Mutating a minibinder against a DUF2922 domain-containing protein

The target is a DUF2922 domain-containing protein from Synergistales.

Target sequence: MKTLRLKFGTADGKNRTLSLRYARQDATEEEVRTAMQAIIDNNIFIKGLVSILGAELVETSVTTLIEE

Starting binder: NHISIKEMKKLALRAIRKVMKRRKIKKSKKKKERIIKILSEKLLLMMQALALVLEGPREEVFEDVTDVLADDMEDEILNQ

Computed backbone of the complex, before any changes:
């Protein structure tokens, strides 16, 4: 499972990160930027999102060492 | 998995109502319902944008967003 971490700059000079499960493995930088810009344009947060600061794909894996 | 727009609207409404309840918003019933309508429409738009980069709309992703939204509202519960 991949988690997408989207980091935005806020209007007050701070930042806000959205951590979203079930990211597409093949999501491209351009697709992510497009989604992030749409989120900025339709902002739901009280502290307004105003810029893109970064995005990361985080992979989580489980290795079972013991199974009784 | 692909869910309909109607199902996404239901999930968005459910998610926003959870946020309002979690934050214990002190507003009249009418004001609360107006806030819920506005925020659910914005959440739906946000989830449609996220569909570009996610494996499809999922209830769990609505919960991921609402957790962050609840934190956002902690210091300022919709200036009214």
């Amino acid at each position: 499972m991949k988690t997408l971490r989207l980091k935005f700059g806020t209007a007050d000079g701070k930042n806000r990160t959205l951590s979203l499960r079930y990211a597409r493995q093949d999501a491209t930088e351009e697709e992510v930027r497009t989604a992030m810009q749409a989120i900025i344009d339709n902002n739901i947060f009280i502290k307004g999102l105003v810029s893109i600061l970064g995005a990361e794909l985080v992979e989580t894996s489980v290795t079972t060492l013991i199974e009784e | 998995n692909h869910i309909s727009i109607k199902e996404m609207k239901k999930l968005a409404l459910r998610a926003i109502r959870k946020v309002m309840k979690r934050r214990k918003i002190k507003k009249s019933k009418k004001k609360k319902e107006r806030i819920i309508k506005i925020l659910s429409e914005k959440l739906l738009l946000m989830m449609q944008a996220l569909a570009l980069v996610l494996e499809g709309p999922r209830e769990e992703v609505f919960e991921d967003v609402t957790d962050v939204l609840a934190d956002d509202m902690e210091d300022e519960i919709l200036n009214q």

All structures and binding outcomes here are computed predictions, and none has been measured.

With K42S+E60V+V65D in the starting binder, predicted affinity decreases. K42 hydrogen-bonds to the backbone of target N43 and lies against target I44, whereas serine touches target N42 instead. V60 gives up the glutamate's hold on target R21 and Y22, and D65 finds no steady partner. The pose shifts, perhaps because both binder helices at the interface lose an attachment at once.

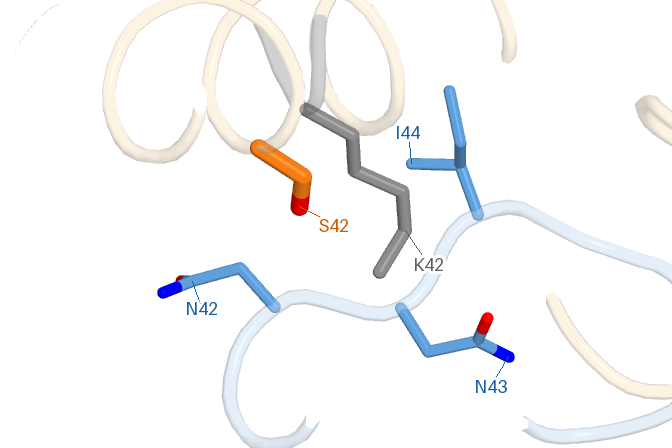
K42S beside target N42, N43 and I44, with the old side chain gray, the new one orange and target residues blue. Here and below, any dashes link polar atoms that lie close in one sampled model; a bond that most other predictions lack is treated as absent in the text.

Computed binding goes down with L43K+E55V+R58A. In the binder's loop, E55 and R58 both rest against target Y22. V55 keeps the backbone hydrogen bond to that tyrosine, but neither new side chain packs against it, which may explain the decline. L43 only grazes target I44, and lysine loses even that.

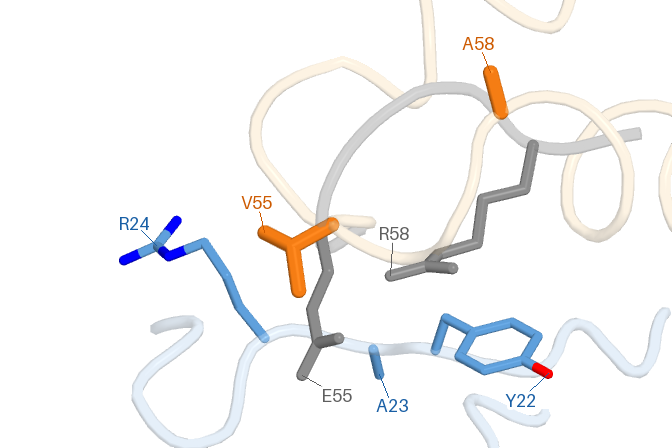
E55V and R58A near target Y22, A23 and R24.

The variant L52N+E60M+L69Y also decreases predicted affinity. N52 retains the backbone hydrogen bond to target R24 but loses the leucine's contact with target T34 and A35, a helical surface that probably prefers a nonpolar partner. M60 stays on target Y22 while letting go of target R21. Y69 touches the same residues as the leucine it replaces.

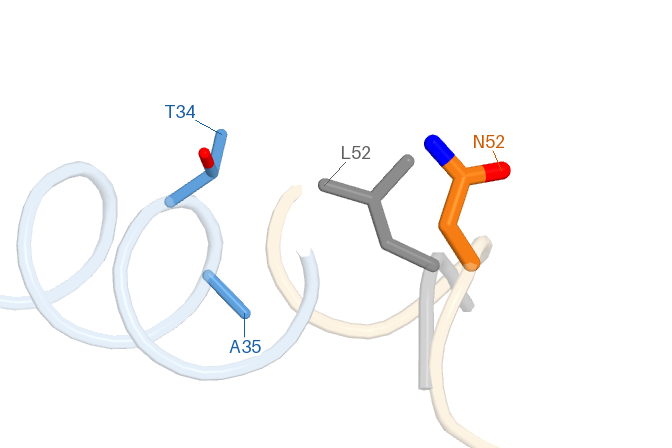
L52N with target T34 and A35.

For K42V+D64Y+D72L, computed binding goes down. D64 and D72 form salt bridges with target R21 and R16, respectively, and their replacements touch those arginines without offering a countercharge. V42 and L72 also lose hydrogen bonds to the target backbone. The added nonpolar surface apparently does not repay these combined polar losses.

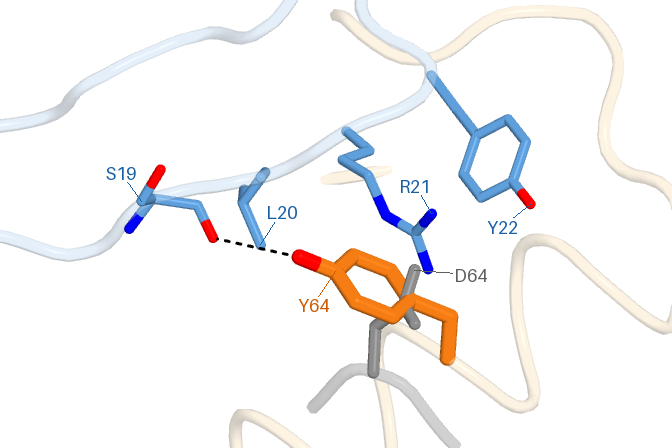
D64Y with target S19, L20, R21 and Y22, the old binder laid onto the new pose.

At the same positions, K42R+D64E+D72S leaves predicted affinity about unchanged. R42 reproduces the lysine's contacts, and E64 keeps the salt bridge to target R21. S72 loses the bridge to target R16 but hydrogen-bonds to it through the binder backbone, so that charge pair seems dispensable in this setting. The starting design remains the incumbent.

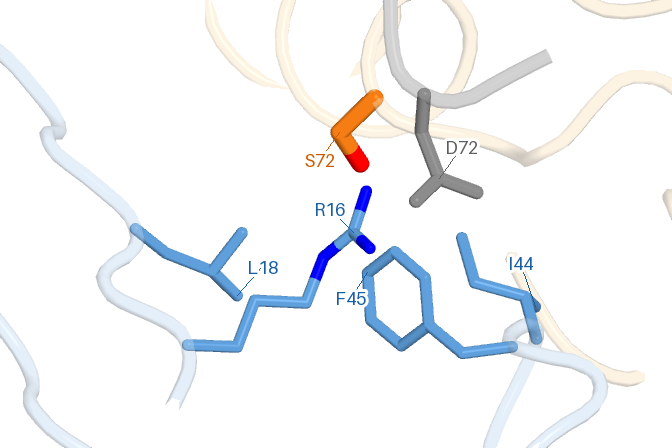
D72S with target R16, L18, I44 and F45, the old binder superposed on the new pose.

Predicted affinity increases with S4N+L45Q+Q48P. Where L45 leans on target N42, Q45 hydrogen-bonds to it through its own backbone and lies against target I44, which binder M46 now reaches too. N4 and P48 make no steady target contact, although a proline could bend the helix and reposition its neighbours. The credit cannot be divided, and all three mutations pass into the new incumbent.

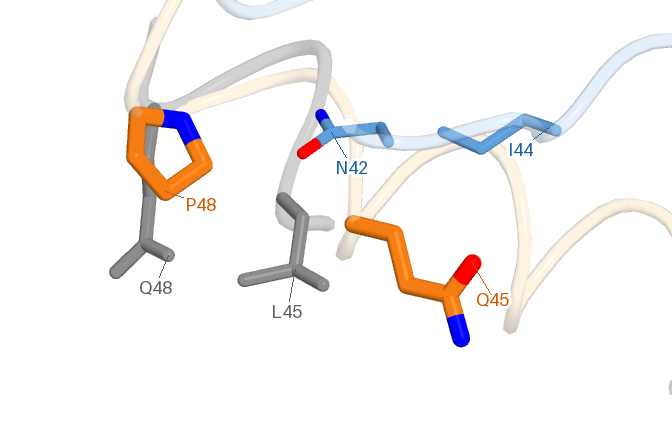
L45Q and Q48P near target N42 and I44.

On this background, Q45I+M46F+D72Q sends computed binding down. Both I45 and F46 lose contact with target I44, and F46 also leaves target F45. Q72 trades the salt bridge to target R16 for a hydrogen bond and no longer holds the backbone of target I46 and K47. A looser grip along this whole target loop is a likely cause.

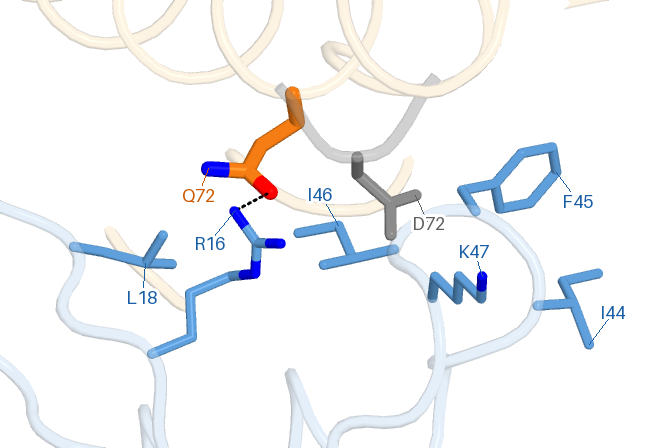
D72Q among target R16, L18 and I44 to K47.

Predicted affinity decreases for Q45A+M46D+V68M. A45 no longer reaches target I44, while M68 stays on target L18 and F45. D46 gains a hydrogen bond to target N42 but puts a carboxylate against target I39 and I44. Stripping water from a charge beside two isoleucines plausibly costs more than the bond returns.

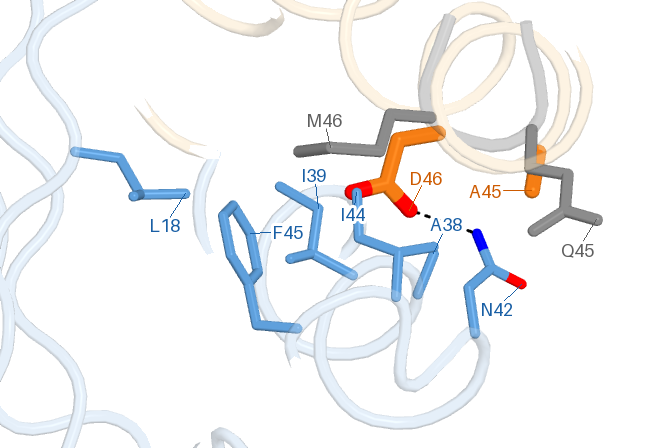
M46D and Q45A with target L18, A38, I39, N42, I44 and F45.

Computed binding holds about level with E60L+D64A+D72E, and the incumbent stays. L60 and A64 give up the polar bonds to target R21, though both touch target Y22, and E72 keeps the salt bridge to target R16. The pose shifts, bringing binder A49 and L50 onto target T34 and A35. That new packing may offset the lost bonds.

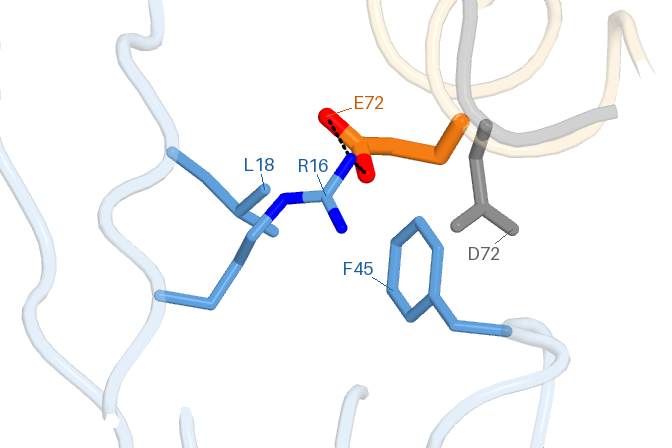
D72E with target R16, L18 and F45, the old binder overlaid on the new pose.

With E55V+R58K+L69Q, predicted affinity decreases. Once again V55 preserves the backbone hydrogen bond to target Y22 but not the packing. This time K58 still touches the tyrosine, which strengthens the suspicion that glutamate matters at binder position 55. Q69 may contribute too, since it sets a polar group beside target F45, despite gaining a bond to the backbone of target I44.

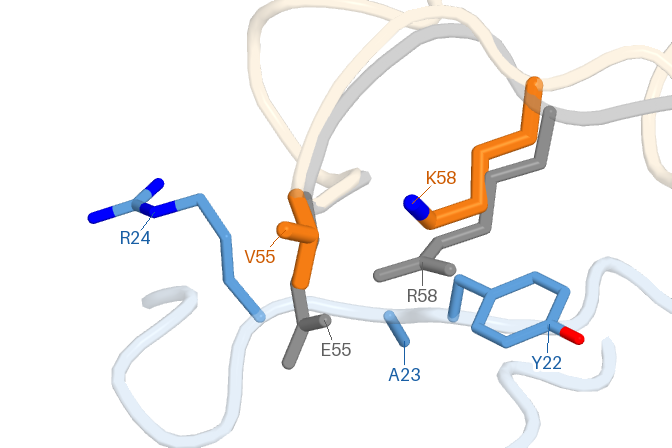
E55V and R58K beside target Y22, A23 and R24.

R58Y+D72E+E74Q brings computed binding down. E72 makes the same contacts as the aspartate, and binder position 74 has no steady target partner before or after. The clearest local loss is that Y58 fails to take the arginine's place against target Y22, though this mutation is not tested alone.

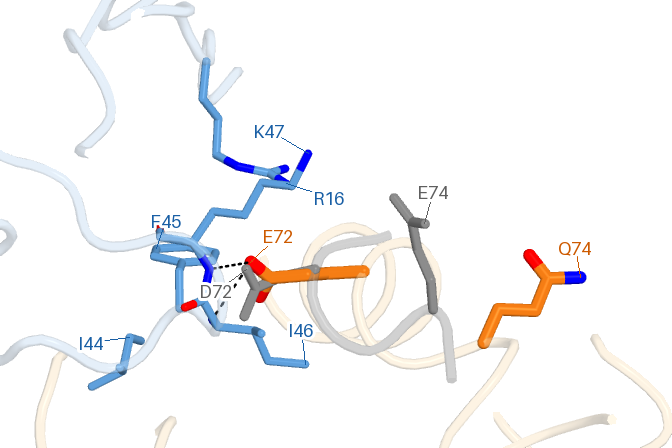
D72E and E74Q, shown with target R16 and I44 to K47.

Predicted affinity decreases sharply with M46E+E55Y+D72N. E46 hydrogen-bonds to target N42 and abandons target I39 and I44, consistent with a charge being unwelcome on that patch. Y55 stops packing against target Y22, and N72 loses both the salt bridge to target R16 and the bonds to the target backbone. Weakening three separate sites together could account for the size of the drop.

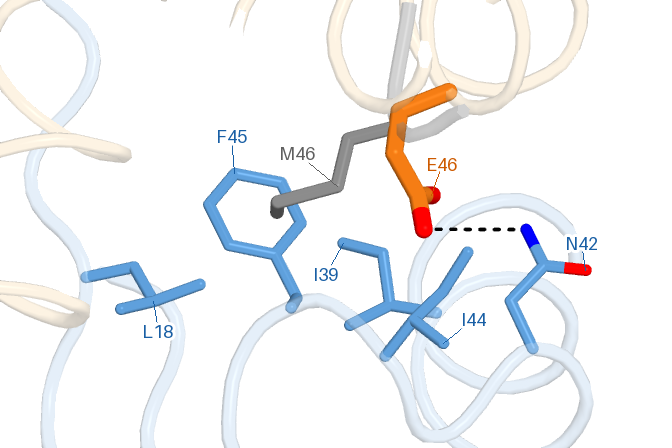
M46E among target L18, I39, N42, I44 and F45.

Under K42A+L52E+D71T, computed binding goes down. A42 only brushes target I44 and cannot supply the lysine's hydrogen bond. E52, like the earlier asparagine, keeps its backbone bond to target R24 while leaving target T34 and A35. Binder position 71 is marginal either way, so the other two mutations are the likelier causes.

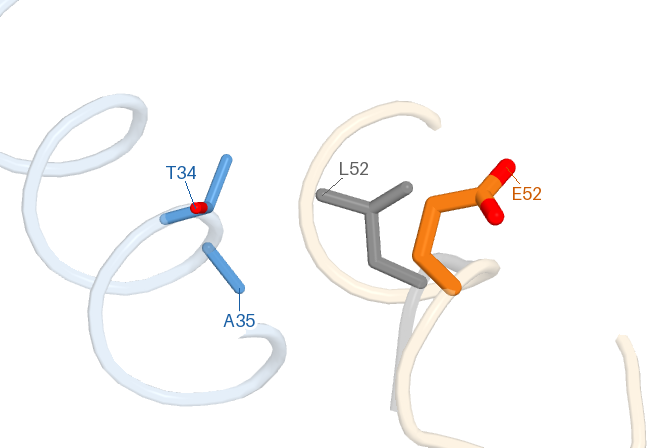
L52E next to target T34 and A35.

Predicted affinity is about the same for L50K+V53I+V68E, which is not carried forward. K50 loses the leucine's contact with target L20, while I53 occupies the valine's pocket among target L4, E31, V32 and A35. E68 adds a salt bridge to target R16 and a hydrogen bond to the backbone of target S19. Gains and losses may simply cancel.

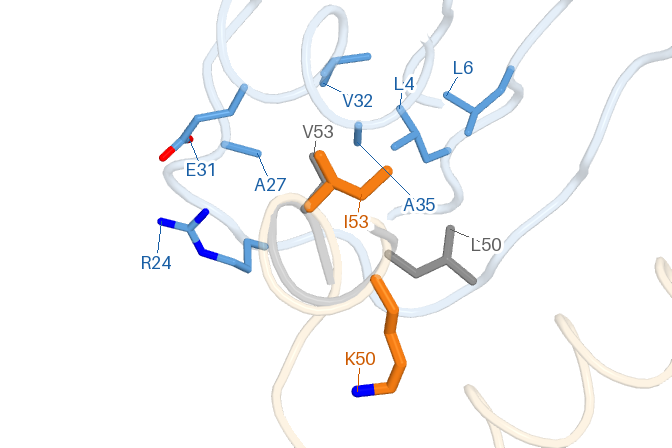
V53I and L50K with target L4, L6, R24, A27, E31, V32 and A35.

Computed binding goes up with L50F+P57G+T66V, which becomes the incumbent. L50 touches only target L20, but the larger F50 spans target L20 and I39, plausibly filling nonpolar space between strand and helix. Binder L54 also gains contact with target L4. Neither G57 nor V66 steadily touches the target, yet either could help indirectly, for example if glycine lets the loop relax.

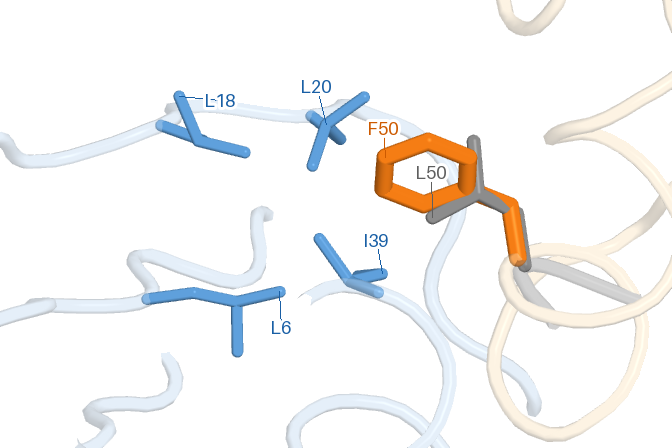
L50F among target L6, L18, L20 and I39.

H2N+M47S+I77L produces a large decrease in predicted affinity. None of these positions has a steady target contact before or after, and binder V61 even gains one with target Y22, so the contacts do not explain the result. An effect on the binder's own fold is possible, but that is conjecture.

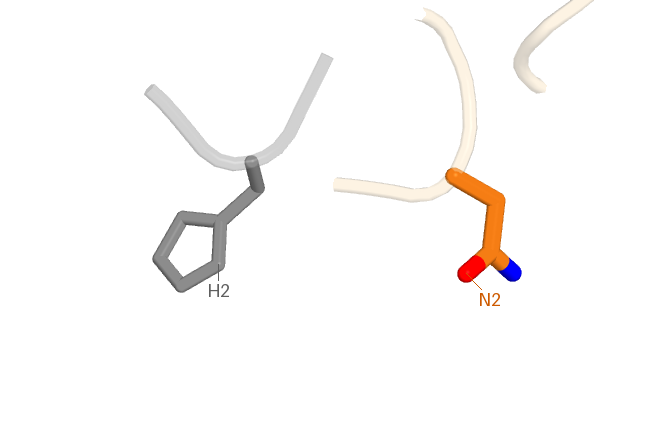
H2N, with the old binder laid onto the new pose and no target residue near enough to draw.

The best design overall carries S4N+L45Q+Q48P+L50F+P57G+T66V. Its predicted affinity is far above that of the start, and its interface is modelled with confidence.

Final binder: NHINIKEMKKLALRAIRKVMKRRKIKKSKKKKERIIKILSEKLLQMMPAFALVLEGGREEVFEDVVDVLADDMEDEILNQ

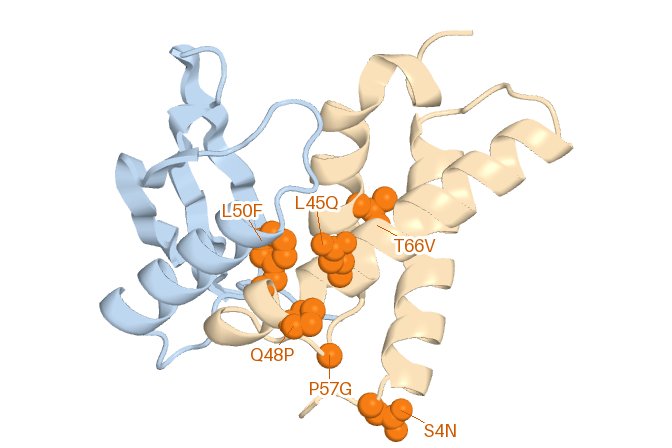
The final complex, with the target pale blue, the binder pale orange and side chains that differ from the start as orange spheres.

The predictions favor a nonpolar centre with polar attachments around it, with the caveat that no mutation is tested alone. In the centre, binder F50 spans target L20 and I39, and M46 covers target I39 and I44. L52 lies on target T34 and A35, while V53 and L54 meet target L4, with isoleucine apparently tolerated at binder position 53.

Around the edge, the predictions favor a long basic side chain at binder position 42 to reach the target's loop backbone, Q45 beside target N42 and I44, and E55 and R58 against target Y22. Binder V68 and L69 cover target F45. D64 and D72 pair with target R21 and R16, although each bridge is lost in a variant whose computed binding holds level.

The changes to avoid, on these predictions, are acids at binder position 46, polar side chains at 52, short ones at 42, and replacements for E55 or R58. Positions without target contacts also deserve care, since mutations there accompany both gains in predicted affinity and one of the steepest losses.